# Minibinder mutations against a VOC domain-containing protein

The target was a VOC domain-containing protein from Pseudomonadota.

Target sequence: MHHILAAALCGAAPAAWLGGSVEAQAQTPSAPAAASRGAVIGAAVHVADLSKSLKFYRDALGMRVMAQFNPPSSADKSRPDTVLNFGNGPADTMLMLLGDREAGGPRKIEHGFGFARVVLRLPNLALVNESLRAHGFPAGEIKGAHGTVTLMMLTDPDGYTVEIIQG

Starting binder: MARFPSPPDASDFTKMLDALRYIAAGGPVPDVSPKPLDNGEDRVEVRLRDSDGDVWTLIVPADLVRR

Folding the sequences together gives this model.
Amino acid sequence: MHHILAAALCGAAPAAWLGGSVEAQAQTPSAPAAASRGAVIGAAVHVADLSKSLKFYRDALGMRVMAQFNPPSSADKSRPDTVLNFGNGPADTMLMLLGDREAGGPRKIEHGFGFARVVLRLPNLALVNESLRAHGFPAGEIKGAHGTVTLMMLTDPDGYTVEIIQG
Amino acid sequence: MARFPSPPDASDFTKMLDALRYIAAGGPVPDVSPKPLDNGEDRVEVRLRDSDGDVWTLIVPADLVRR
Repeated sequence: MHHILAAALCGAAPAAWLGGSVEAQAQTPSAPAAASRGAVIGAAVHVADLSKSLKFYRDALGMRVMAQFNPPSSADKSRPDTVLNFGNGPADTMLMLLGDREAGGPRKIEHGFGFARVVLRLPNLALVNESLRAHGFPAGEIKGAHGTVTLMMLTDPDGYTVEIIQG
Repeated sequence: MARFPSPPDASDFTKMLDALRYIAAGGPVPDVSPKPLDNGEDRVEVRLRDSDGDVWTLIVPADLVRR
């Protein structure tokens, strides 16, 4: 009971502590539980051709480019790191597309067993498939039975699996 | 040139996150240049200095800067 009241902010002007002076102190710690427990803030993948990756993630899937940047030590500015999300709010998880800036040019991207997929949620997979086709990408096979999750599996331009869940 | 807070000797990823947080929080960015995307999306180039004195160049949506 009391540990539930440890850190809240919402209904009270200053801060929450659980009772007033005589001690109905509703001093409420009401920090969002996700913020107090940590977060997965994103994932990063190397891409061979940023332009084609943007055609897939930005143009076909509707993600937004939130930033592009080169670190101060980067000599090759033609392959910036690119931060994507859907622009839904300040806590949106990021997908980062990383350019390979190694001397000798970009390395071939190889896929092992360990990394499985990126998972995205979009509201209408049939419309996603129309957009994929319009941008020159294969449509996915929409799967799901009545009462289950509707989803499809895509392959991005570098061979990463992208699962799209309808929601 | 504006400075953004970051831990000294932090990784490039950590400094990029701190730069984005600074911009998103409304930190002053007095030296911006237009950098539109090929689809016409309005973006600006922002230059910021980190806690080690190094200059970062970021290209971000213009509405992130011009609120």

Every structure and binding outcome here was computed, not measured.

## 1. Binder positions 16, 20 and 58

This variant had leucine in place of Met16, glutamate in place of Leu20 and isoleucine in place of Leu58. The original side chains touched target Phe69, Val83 and Ala67. The prediction was that binding went down. No reliable pose emerged, though a charge facing nonpolar Ala67 was a plausible culprit.

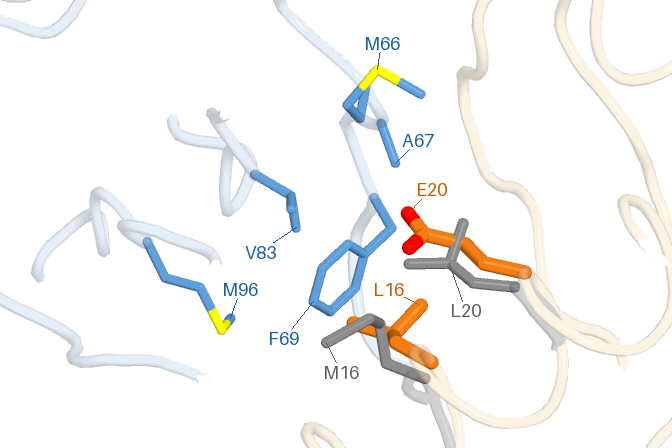
Leucine at 16 and glutamate at 20, overlaid on the parent pose near target Ala67, Phe69 and Val83, with old side chains gray, new ones orange and target residues blue. The close-ups each come from a single predicted structure, whose polar contacts are dashed; a bond that most other predictions lack is treated as absent in the text.

## 2. Binder positions 12 and 17

Threonine went in place of Asp12, which lay against target Pro71, and phenylalanine in place of Leu17, which met target Met94. Predicted binding held. The pose was uncertain, however, so this was weak evidence of tolerance.

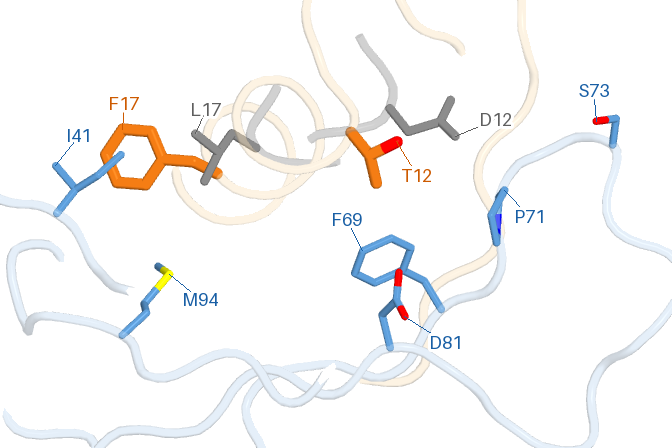
Threonine at 12 and phenylalanine at 17, with target Pro71 and Met94.

## 3. Binder position 13

The mutation was methionine in place of Phe13, a helix residue contacting target Ile41 and Met96. Modelled affinity stayed level with the parent sequence. Methionine kept only Met96, suggesting that neither the ring nor its Ile41 contact was essential.

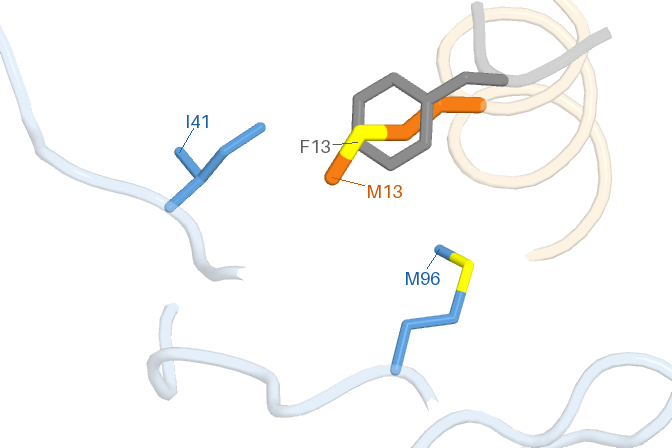
Methionine at 13, with target Ile41 and Met96.

## 4. Binder positions 16 and 43

Glycine went in place of Met16, which rested on target Phe69 and Val83, and lysine in place of Arg43, which grazed target Val65. The variant was predicted to far outperform the parent sequence, and replaced it.

Gly16 only brushed Phe69, and Lys43 still grazed Val65. The binder shifted: its Phe13 traded target Ile41 for Ala44 and Leu98, and its Leu20 reached Val83. Removing bulk probably let the helix settle differently, although the two mutations were not tested separately.

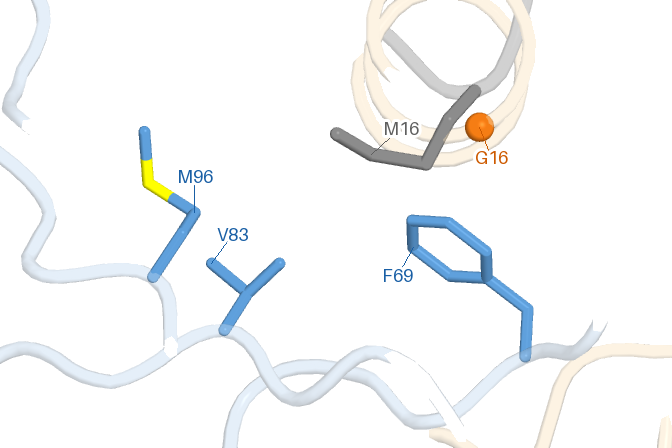
Glycine at 16, with target Phe69, Val83 and Met96.

## 5. Binder positions 20 and 41

Next came glutamate in place of Leu20, which contacted target Met66, Ala67 and Val83, and proline in place of Glu41, which formed a salt bridge with target Arg64. Computed binding fell sharply, with no dependable pose. Burying a charge or losing the bridge could each have contributed.

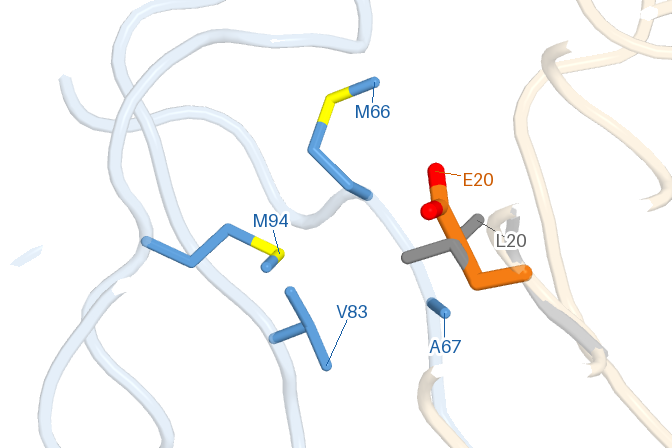
Glutamate at 20, overlaid on the parent pose beside target Met66, Ala67, Val83 and Met94.

## 6. Binder position 20

This variant put tyrosine in place of Leu20, against target Met66, Ala67 and Val83. Predicted binding improved, making this the parent sequence. Tyrosine kept those contacts and added target Met94, while binder Arg21 reached target Ile41. The broad ring likely covered this nonpolar patch more fully.

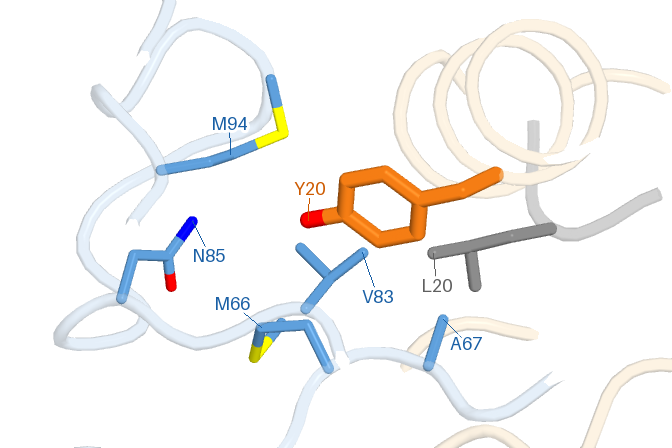
Tyrosine at 20, with target Met66, Ala67, Val83 and Met94.

## 7. Binder position 39

Alanine went in place of Asn39, a loop residue that leaned on target Arg58 and hydrogen-bonded to target Asp59. Expected affinity matched the parent sequence. Alanine lost the bond and scarcely reached Arg58, so these contacts apparently added little, perhaps because water could substitute.

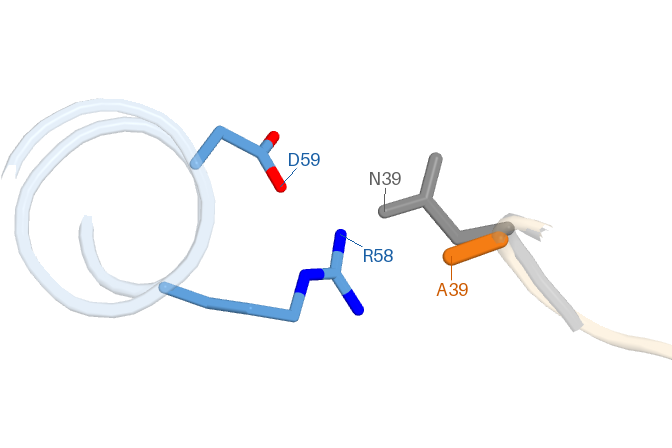
Alanine at 39, with target Arg58 and Asp59.

## 8. Binder positions 21, 58 and 64

The mutations were alanine in place of Arg21, phenylalanine in place of Leu58 and aspartate in place of Leu64. The originals touched target Ile41, Phe69 and Met66, respectively. In the model, the variant badly underperformed the parent sequence.

Phe58 stayed on Phe69, but Ala21 lost steady contact, Asp64 nearly left Met66, and binder Asp63 lost its salt bridge with target Arg64. Putting a charge beside methionine may have loosened that loop.

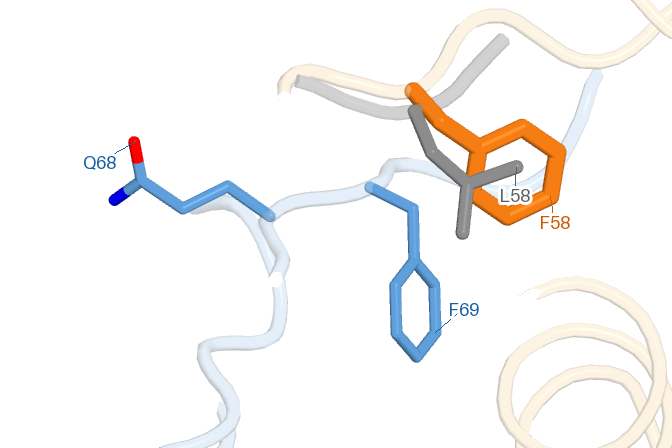
Phenylalanine at 58, with target Gln68 and Phe69.

## 9. Binder positions 16, 21 and 58

Methionine went in place of Gly16, glutamate in place of Arg21 and phenylalanine in place of Leu58. Gly16 had skimmed target Phe69, Leu58 had rested on it, and Arg21 had met target Ile41. Predicted binding dropped steeply.

Met16 regained target Phe69 and Val83, Phe58 kept Phe69, and Glu21 made no lasting contact. The pose moved, pulling binder Phe13 off target Leu98 and binder Tyr20 off Val83 and Met94. Restored bulk at 16 possibly displaced the helix, though the other mutations could have shared the blame.

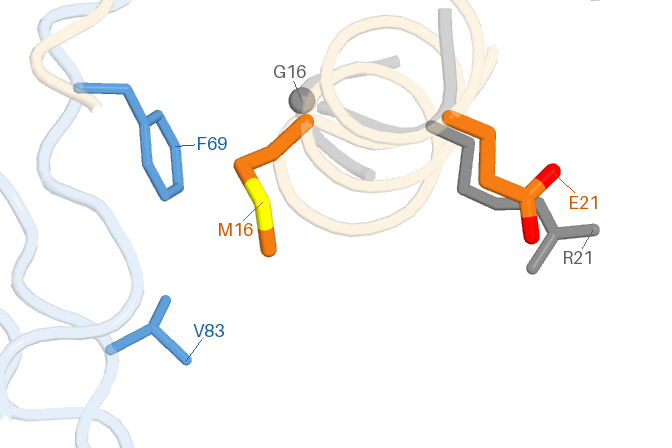
Methionine at 16 and glutamate at 21, with the old binder overlaid on the new pose near target Phe69 and Val83.

## 10. Binder position 20

Here phenylalanine went in place of Tyr20, which covered target Met66, Ala67, Val83 and Met94. Computed binding was essentially unchanged. Phenylalanine kept the same partners, implying that the ring mattered more than the hydroxyl. Tyrosine stayed in the parent sequence.

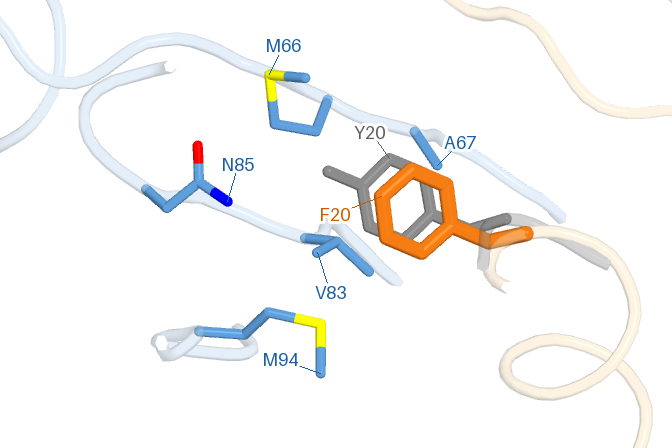
Phenylalanine at 20, with target Met66, Ala67, Val83 and Met94.

## 11. Binder positions 16 and 64

This variant had leucine in place of Gly16, which brushed target Phe69, and valine in place of Leu64, which contacted target Met66. It showed a large loss in predicted affinity. Leu16 touched target Phe69, Val83 and Met96, while the shorter Val64 hardly reached Met66. Crowding at 16, lost packing at 64 or both could have been responsible.

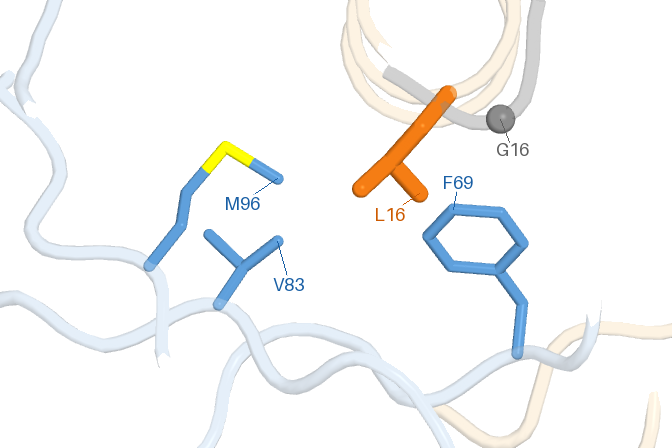
Leucine at 16, with target Phe69, Val83 and Met96.

## 12. Binder positions 12 and 63

Serine went in place of Asp12, beside target Pro71, and glutamate in place of Asp63, the salt-bridge partner of target Arg64. The variant was predicted to perform like the parent sequence. Both interactions survived, suggesting that 12 needed no charge and 63 accepted either acid.

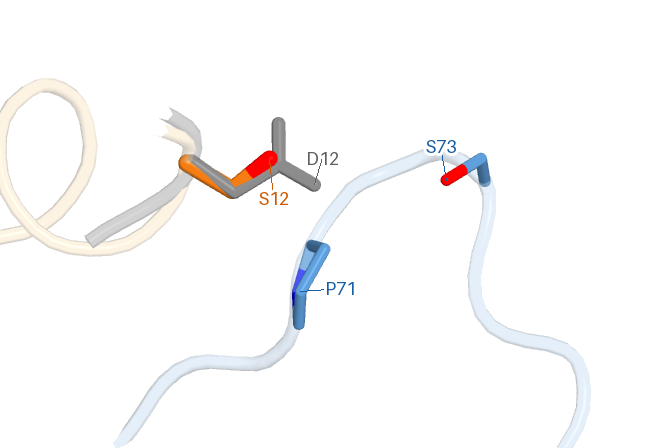
Serine at 12, with target Pro71 and Ser73.

## 13. Binder positions 14, 16 and 18

The helix received valine in place of Thr14, proline in place of Gly16 and threonine in place of Asp18. Only Gly16 had stayed near the target, skimming Phe69. Modelled binding went down.

Pro16 pressed on Phe69, while Val14 and Thr18 made no steady contact. Binder Arg21 left target Ile41, and binder Asp54 left target Pro72. Proline and beta-branched residues suit helices poorly, so helix strain was a possible cause.

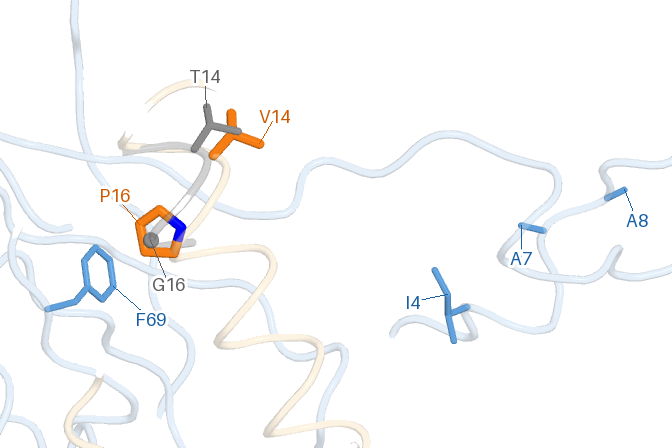
Proline at 16 and valine at 14, with target Ile4, Ala7, Ala8 and Phe69.

## 14. Binder positions 13, 37 and 43

Leucine went in place of Phe13, glutamine in place of Leu37 and histidine in place of Lys43. Phe13 had contacted target Met96 and Leu98, Leu37 had no steady partner, and Lys43 had grazed target Val65. Predicted binding improved, and this became the parent sequence.

Leu13 sat on target Phe69 and Leu98. Gln37 hydrogen-bonded to target Arg58 and Gln68 and lay against Val65, whose backbone bonded to His43. Binder Asp38 gained a salt bridge with Arg58, while binder Glu41 lost its own with target Arg64 and binder Tyr20 left target Val83. The new polar network was a plausible explanation, but no mutation was isolated.

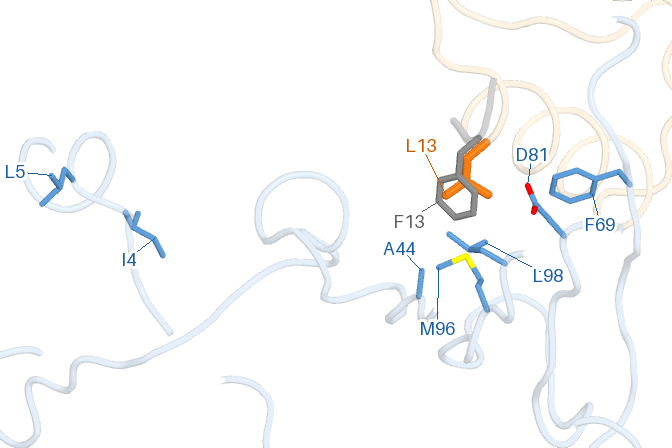
Leucine at 13, with target Phe69, Met96 and Leu98.

## 15. Binder positions 20, 37 and 60

Methionine went in place of Tyr20, aspartate in place of Gln37 and isoleucine in place of Val60. Tyr20 had touched target Met66 and Ala67, Gln37 had bonded to target Arg58 and Gln68, and Val60 had met Ala67. Expected affinity fell far below the parent sequence.

Met20 added target Val83 and Met94, and Ile60 kept Ala67. However, Asp37 lost steady contact and binder Asp38 lost its bridge to Arg58, although binder Glu41 regained target Arg64. Aspartate, shorter than glutamine and lacking its donor, may have broken the network.

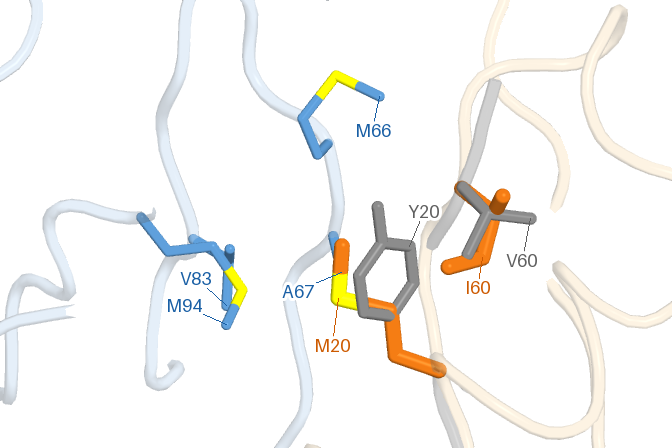
Methionine at 20 and isoleucine at 60, with the old binder overlaid on the new pose near target Met66, Ala67, Val83 and Met94.

## 16. Binder position 20

The mutation was histidine in place of Tyr20, which rested on target Met66 and Ala67. The variant was predicted to underperform the parent sequence. Histidine kept both contacts and hydrogen-bonded to the Met66 backbone, but its smaller, more polar ring probably suited this greasy surface less well.

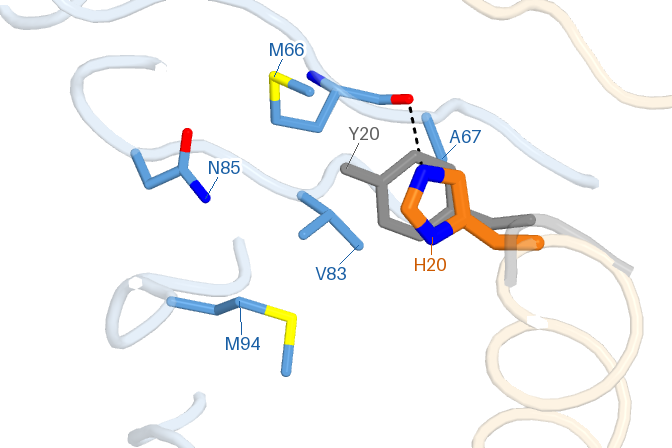
Histidine at 20, with target Met66, Ala67, Val83 and Met94.

## What the predictions favored

Variant 14 was the best overall, with a confidently modelled interface and far stronger predicted binding than the start. It carried Leu13, Gly16, Tyr20, Gln37 and His43.

Final binder: MARFPSPPDASDLTKGLDAYRYIAAGGPVPDVSPKPQDNGEDHVEVRLRDSDGDVWTLIVPADLVRR

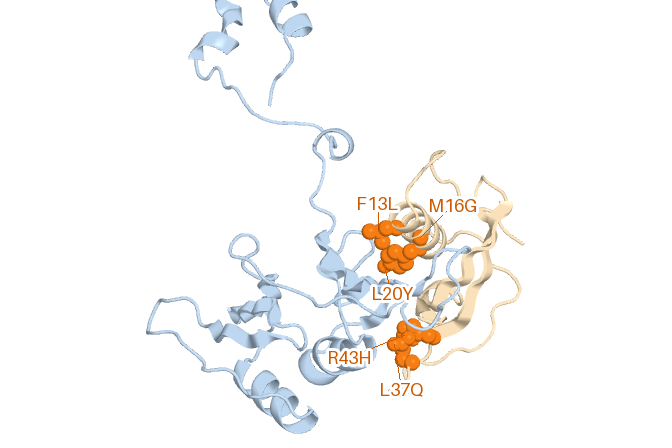
The final complex, with the target pale blue, the binder pale orange and side chains differing from the start as orange spheres.

The predictions favored a nonpolar helix face, with binder Leu13 and Leu17 against target Phe69, Met94, Met96 and Leu98, and tyrosine or phenylalanine at 20 over target Met66 and Ala67. Glycine was preferred at 16, although its alternatives were always tested alongside other mutations.

Binder Ile59 paired its backbone with target Gln68, flanked by nonpolar binder residues: Trp56 and Leu58 on target Phe69, Val60 on Ala67, and Pro61 and Leu64 on Met66. Of these, only 58, 60 and 64 were varied, never alone.

At the polar edge, the models favored hydrogen-bonding Gln37 and His43 on the binder, with acids at 38 and 63 facing target Arg58 and Arg64. Histidine at 20 was disfavored, as were combinations containing bulk or proline at 16, glutamate at 20, aspartate at 37, phenylalanine at 58 or a shorter side chain at 64.